# Single-residue swaps in a nanobody designed against ribosomal protein L7/L12

The target was the bacterial 50S ribosomal protein L7/L12.

Target sequence: MAVAAVPGAGGGAAAGAAAAEEKTEFDVILGAAGEKKIQVIKVVRELTGLGLKEAKDLVDGAPKPVKERVTKAEADDMKKKLEEQGATVSIK

Starting nanobody (VHH), numbered sequentially along the chain: EVQLVESGGGLVQPGRSLTLSCAASGFTISDYTMGWYRQAPGKQRELVAAIIDDSTVYADSVKGRFTISRDNAKNSIYLQMNSLRPEDTALYYCAAKSYLSSDYYWGQGTQVTVSS

Structure prediction before any mutation:
């Protein structure tokens, strides 16, 4: 007799697959440098490895991306460091 | 057509308050660093305050007295100016700067005069 013909094929295990769409890469945008431009330039050099001229040009040209495709934790840390010097920062 | 239109300037006594408004049209402010700048006669234009998302910066001379804010639904920014001083007398400009396109827009300015 085919009474047991419909096995419960592990449907409960598939229900946990819905959480995959969280953003994992972030861009750190310097919005404005504020009045402590030299200190912001020093932080940009530390975060990016850019030379002094290139970092100054980035800061003078704000708003500009400072770093792209970083983790949330990295982006938050970079934002904190830049804002401590009086800059505005956006994480995208 | 891109426009930034400032309003709310005027003549006020020292210690009083004003609120400046800047309405943007032709673009959406959410992707821009928005800012207030001022220029007194014979002086260079200087940053007063800037905002991107919820991150703000102020000139030291206005910290604690001025507050920049944005309203994305009205496509506008504001500058609340408290405890005004004669030194705040200037033409105040709204500006928008994009990190995506290098666009840089200015309004025509609104005059603030702080005098007895």
């Amino acid at each position: 007799m085919a009474v047991a013909a419909v096995p419960g094929a592990g449907g409960g295990a598939a229900a946990g697959a819905a959480a995959a769409e969280e953003k994992t890469e972030f861009d750190v945008i310097l919005g404005a440098a504020g009045e402590k431009k030299i200190q912001v330039i020093k932080v940009v050099r530390e975060l990016t490895g850019l030379g002094l001229k290139e970092a100054k040009d980035l800061v003078d040209g704000a708003p500009k991306p400072v770093k792209e495709r970083v983790t949330k934790a990295e982006a938050d840390d970079m934002k904190k460091k830049l804002e401590e010097q009086g800059a505005t920062v956006s994480i995208k | 057509e891109v426009q930034l239109v400032e309003s709310g300037g005027g003549l006020v006594q020292p210690g009083r308050s004003l609120t400046l408004s800047c309405a943007a049209s032709g673009f959406t402010i959410s992707d821009y660093t928005m800012g207030w700048y001022r220029q007194a006669p014979g002086k260079q234009r200087e940053l007063v305050a800037a905002i991107i998302d919820d991150s703000t910066v102020y000139a030291d001379s206005v910290k604690g007295r001025f507050t920049i804010s944005r309203d994305n639904a009205k496509n506008s920014i504001y500058l609340q100016m408290n405890s005004l001083r004669p030194e705040d007398t200037a033409l105040y400009y709204c500006a928008a700067k994009s990190y995506l396109s290098s666009d840089y827009y200015w309004g025509q300015g609104t005059q603030v005069t702080v005098s007895s």

All structures and outcomes below were predicted by a computational model, and none was verified by experiment.

## 1. V57M

The V57M swap in the binder's CDR2 scored above the starting design. Valine had rested against target G34 and T88, and methionine kept both partners. Since the contacts were the same, the gain may have come from a longer, more flexible nonpolar side chain fitting that surface more closely. This candidate became the working design.

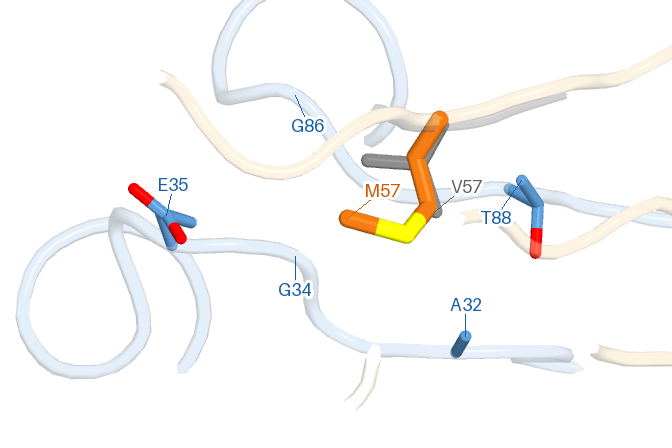
V57M is shown with the old side chain in gray, the new one in orange, and target A32, G34, E35, G86 and T88 in blue. Dashes in these pictures mark polar contacts in a single prediction; some don't hold up in repeat predictions, and the text doesn't count them.

## 2. I52L

Predicted affinity decreased with I52L in CDR2, and the swap was not kept. Isoleucine had packed against target G31, T88, V89 and S90. Leucine retained only S90 of these and reached target I29, while a new salt bridge appeared between binder D54 and target K79. The two side chains are equal in size but branch at different carbons, which suggests that isoleucine's shape suited this patch and that the new contacts did not repay the loss.

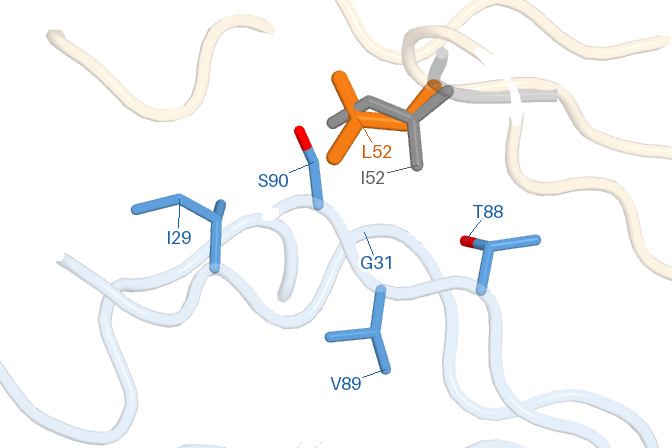
Close-up of I52L with target I29, G31, T88, V89 and S90.

## 3. S55Y

The calculation strongly disfavored S55Y in CDR2. In the working design, serine hydrogen-bonded to target E83 and to the backbone of target V89, and lay against T88 and V89. The tyrosine candidate could not be placed on the target with confidence. Tyrosine also carries a hydroxyl, but at the far end of a large ring, where it probably could not reproduce these short-range bonds.

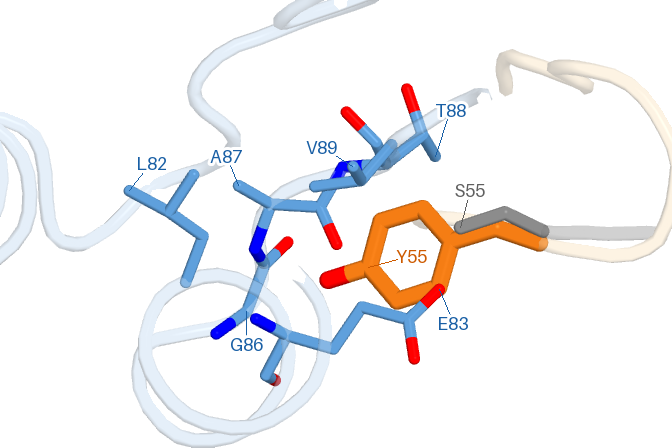
S55Y is laid onto the working design's pose, near target E83, A87, T88 and V89.

## 4. M57N

The M57N candidate underperformed the working design in silico. Methionine at this CDR2 position had covered target G34 and T88. Asparagine still touched T88 and added a hydrogen bond to the backbone of target G86, but lost G34. A polar amide must shed water to enter an interface, and the new bond may have been worth less than the nonpolar packing it replaced. Methionine was retained.

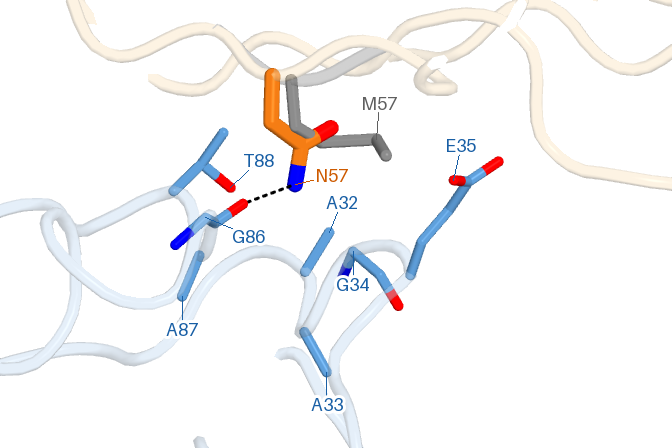
Close-up of M57N among target residues including G34, G86 and T88.

## 5. D31G

With D31G in CDR1, the binder scored far below the working design. The aspartate had made no persistent contact with the target, yet the glycine candidate had no reliable binding geometry. Direct contacts therefore did not explain the result. One possibility is that glycine loosened the loop carrying binder T33, which hydrogen-bonded to the backbone of target G31 and packed against target G31 and P63.

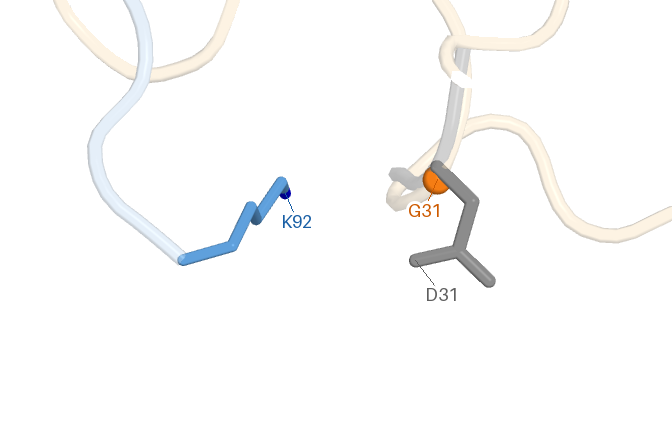
D31G is superimposed on the working design's pose, with target K92 drawn.

## 6. Y99F

Y99F in CDR3 caused a large decrease in predicted affinity. Tyrosine had lain against target I29, P63 and K92, and with phenylalanine the model no longer settled on a convincing complex. The swap removed only the hydroxyl, for which no hydrogen bond to the target had been identified. That group appeared to matter, although the contacts did not show why.

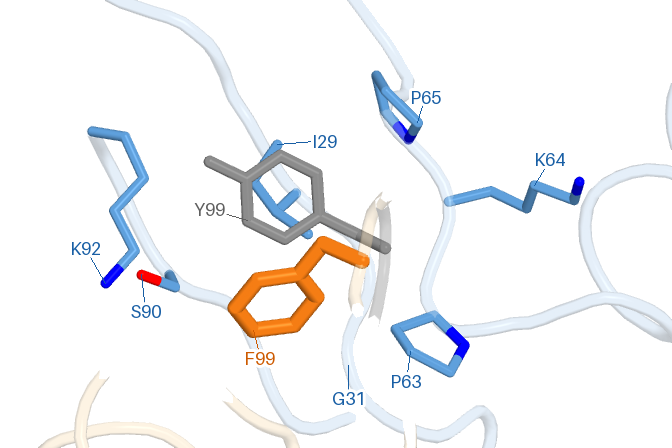
Y99F is overlaid on the working design's pose, beside target residues including I29, P63 and K92.

## 7. Y99E

At the same position, Y99E was heavily disfavored by the calculation. The tyrosine's packing against target I29, P63 and K92 gave way to an uncertain placement of the binder. Glutamate could in principle pair with the target lysine, but it lacks a broad ring face, and its charge was probably a poor match for the nonpolar isoleucine and proline.

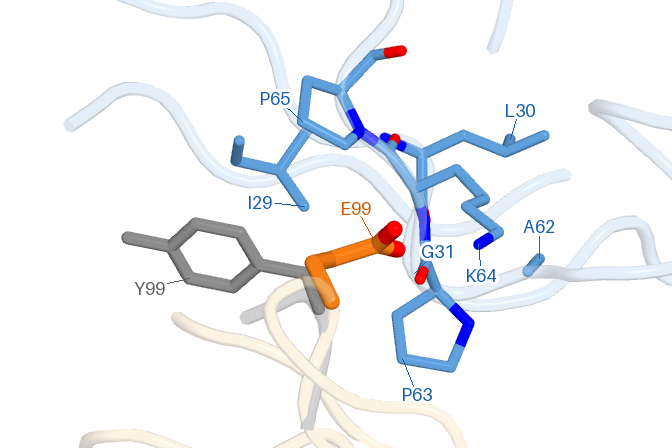
Y99E is placed in the working design's pose, with target I29, G31, P63 and K64 among the residues drawn.

## 8. Y99R

The Y99R candidate scored far below the working design. No dependable complex emerged to show whether arginine could take over the contacts with target I29, P63 and K92. Its positive charge may have been unwelcome near target K64 and K92. However, aromatic, acidic and basic replacements all fared badly, which pointed to a need for tyrosine's particular combination of ring and hydroxyl.

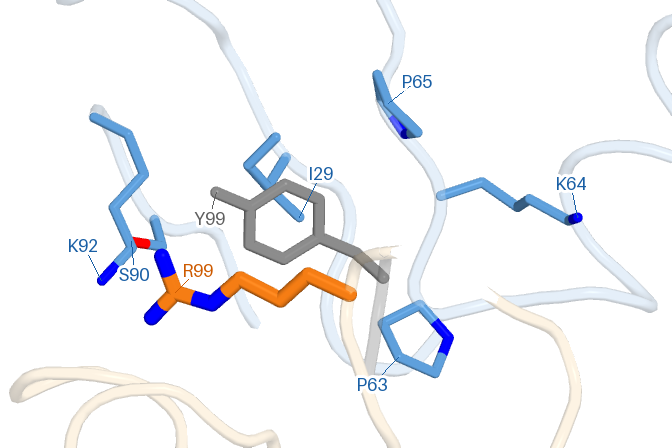
Y99R is laid onto the working design's pose, near target I29, P63, K64 and K92.

## 9. S98R

S98R in CDR3 underperformed the working design by a wide margin in silico. Serine had only grazed target P63, and the arginine candidate's position on the target was unresolved. Losing so light a contact seemed insufficient to explain the result. A long, charged side chain may instead have disturbed the neighboring binder residues K97 and Y99, both of which packed against that proline.

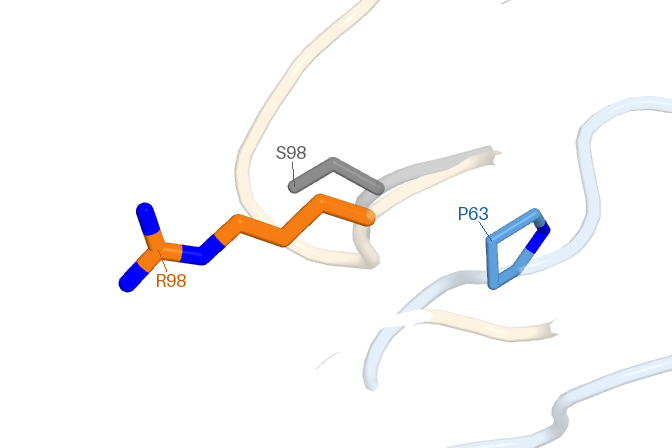
S98R is superimposed on the working design's pose, next to target P63.

## 10. D53S

Predicted affinity decreased sharply with the CDR2 swap D53S. Aspartate had formed a hydrogen bond with target S90 and a salt bridge with target K92, whereas the serine candidate yielded no trustworthy arrangement of the two chains. Serine can hydrogen-bond but is shorter and uncharged, so loss of the ion pair and of reach toward S90 was a plausible cause.

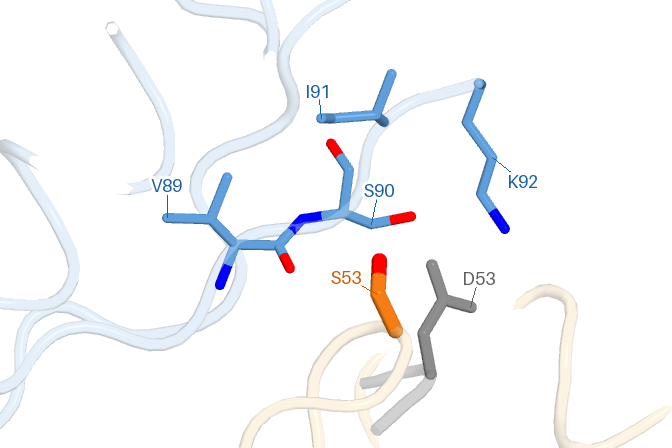
D53S is overlaid on the working design's pose, alongside target V89, S90, I91 and K92.

## 11. T56L

The calculation strongly disfavored the CDR2 candidate T56L. Threonine had made only marginal contact with target T88, and with leucine the binding mode became uncertain. That contact offered little explanation. Because the position lay between binder S55 and M57, both of which engaged the target, the small β-branched threonine may have helped hold this segment in shape.

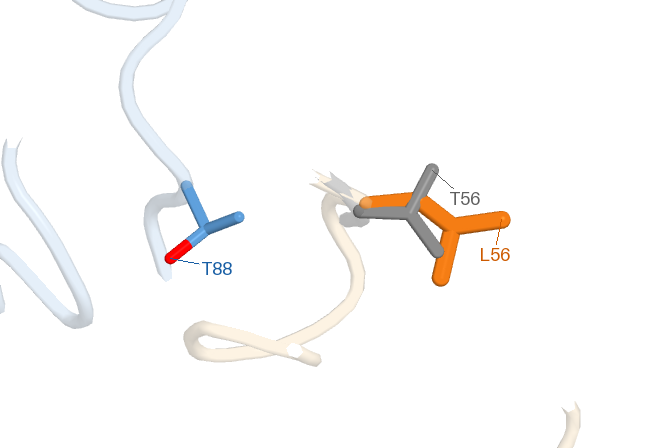
T56L is placed in the working design's pose, beside target T88.

## 12. M57Y

M57Y in CDR2 scored far below the working design. Methionine had fitted against target G34 and T88, but the tyrosine candidate could not be positioned reliably. The rigid ring was probably too bulky for the site. Together with the valine and asparagine results, this suggested a preference for a slender, flexible nonpolar side chain with some reach.

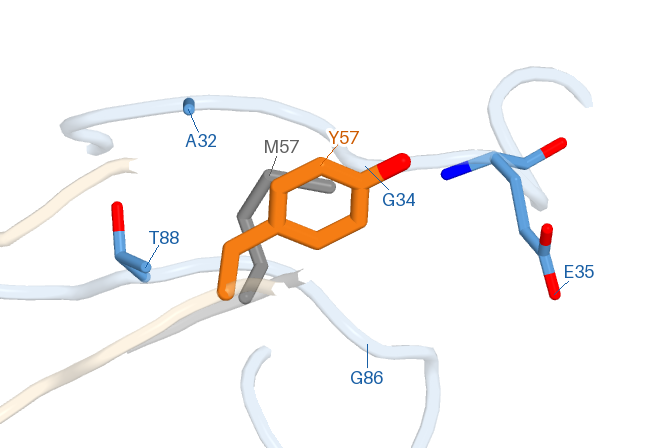
Close-up of M57Y with target A32, G34, E35, G86 and T88.

## 13. Y104K

The CDR3 swap Y104K outperformed the working design in silico. Tyrosine had brushed target A62, and lysine made no lasting contact with the target, so no new interaction accounted for the gain. A flexible, charged side chain may simply have suited this peripheral position better than a ring. The swap was carried forward, making V57M+Y104K the working design.

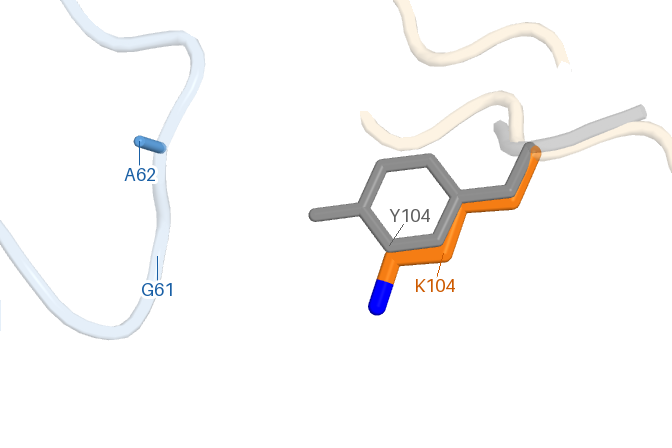
Y104K is shown with target G61 and A62.

## 14. A50S

A large decrease in predicted affinity followed the A50S swap in CDR2. Alanine had lightly touched target A32 and T88, and the serine candidate lacked a well-defined bound position. Although the swap added only a hydroxyl, a polar group can be costly if it is shielded from water without a hydrogen-bonding partner. That may have happened here, but the contacts did not establish it.

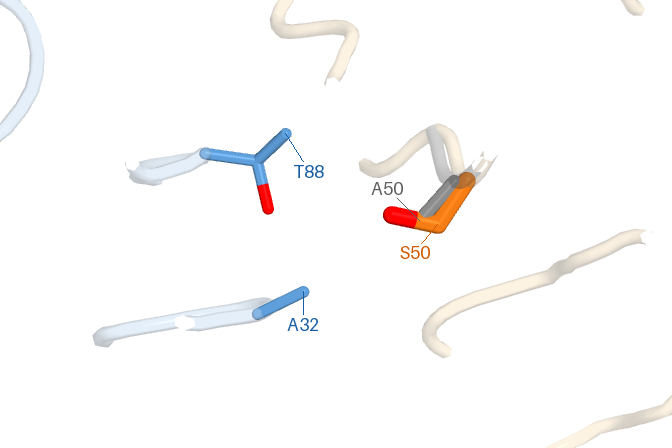
A50S is laid onto the working design's pose, with target A32 and T88.

## 15. S30G

The S30G candidate scored about level with the working design. Serine and glycine at this CDR1 position each made only glancing contact with target K92, so the serine side chain appeared to contribute little. Glycine was thus tolerated here, unlike at binder position 31. With no clear gain, the swap was not adopted.

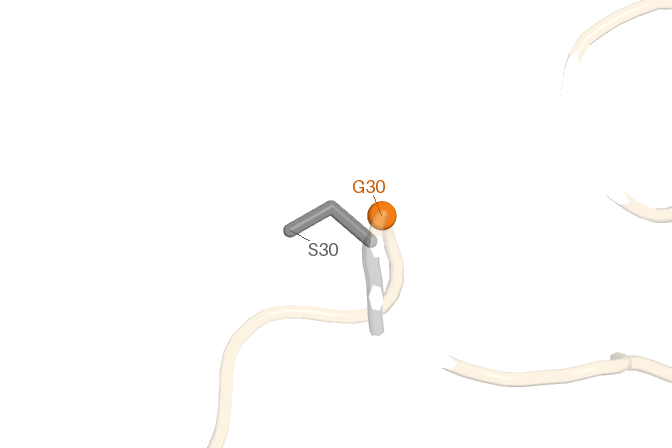
Close-up of S30G, with no target residue near enough to be drawn.

## 16. L100R

L100R in CDR3 was favored by the calculation. Neither leucine nor arginine contacted the target consistently, leaving the improvement unexplained by direct interactions. Arginine is better suited to water than leucine and may have influenced how the loop presented the adjacent binder Y99. The swap was kept, and the working design became V57M+L100R+Y104K.

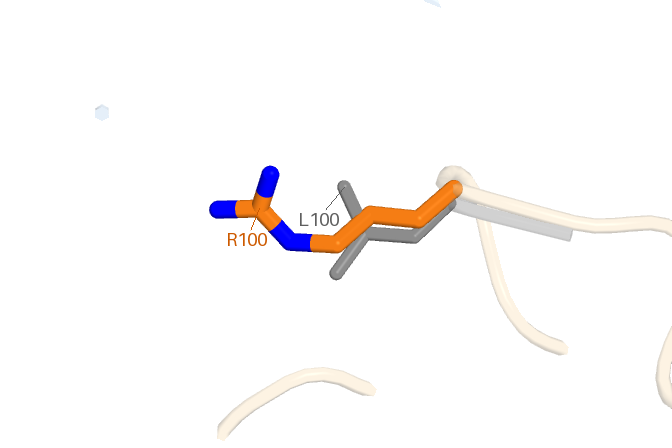
L100R is shown without target residues, as none lay close enough to include.

## 17. T56Y

In silico, T56Y in CDR2 greatly underperformed the working design. Threonine had just skimmed target T88, and no credible complex was obtained with tyrosine. Both an aliphatic and an aromatic replacement had now fared poorly, consistent with a need for threonine's compact size or backbone preference.

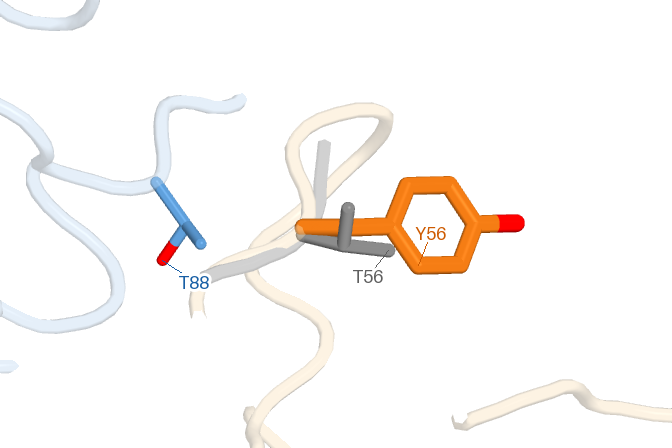
T56Y is superimposed on the working design's pose, near target T88.

## 18. S55K

The CDR2 candidate S55K scored far below the working design and was discarded. Serine had hydrogen-bonded to target E83 and the V89 backbone, whereas lysine left the binder's placement in doubt. A salt bridge with E83 was chemically conceivable, but lysine, like tyrosine before it, was probably too large for a position so close to the target's strand.

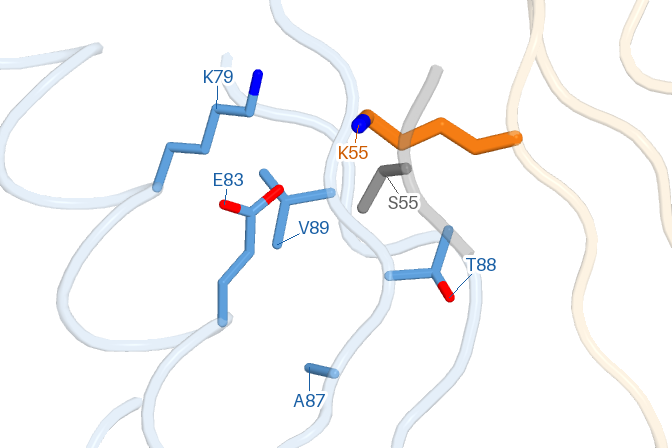
Close-up of S55K with target K79, E83, A87, T88 and V89.

## Final design

The best design was V57M+L100R+Y104K. It scored far above the starting nanobody, and its interface was predicted with moderate confidence.

Final sequence: EVQLVESGGGLVQPGRSLTLSCAASGFTISDYTMGWYRQAPGKQRELVAAIIDDSTMYADSVKGRFTISRDNAKNSIYLQMNSLRPEDTALYYCAAKSYRSSDKYWGQGTQVTVSS

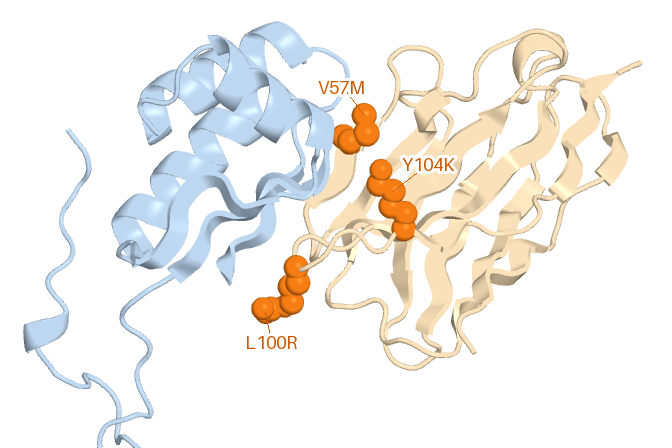
The whole final complex is shown with the target in pale blue, the binder in pale orange, and side chains that differ from the start as orange spheres.

## What the predictions favored

The modelled interface centered on binder CDR2 lying against the target's T88–K92 strand and nearby residues. The predictions favored β-branched I52 for packing, acidic D53 for pairing with target S90 and K92, and small S55 for hydrogen bonds to target E83 and the V89 backbone. At binder position 57 they preferred flexible, nonpolar methionine against target G34 and T88. In CDR3, Y99 was favored over every replacement tested against target I29, P63 and K92. Binder T33 and K97 also met target P63, and framework D60 contacted target E35 despite their like charges, but these positions were not varied.

Outside the main contacts, the calculation favored arginine and lysine over the larger nonpolar surfaces at binder positions 100 and 104, for reasons that remained unclear. That preference did not extend to basic residues at positions 55, 98 or 99. The predictions also argued against bulk at binder positions 55 and 56, tyrosine or asparagine at 57, and glycine at 31. Even the conservative swaps A50S, I52L and Y99F were disfavored, suggesting that this target called for a close match in both shape and polarity.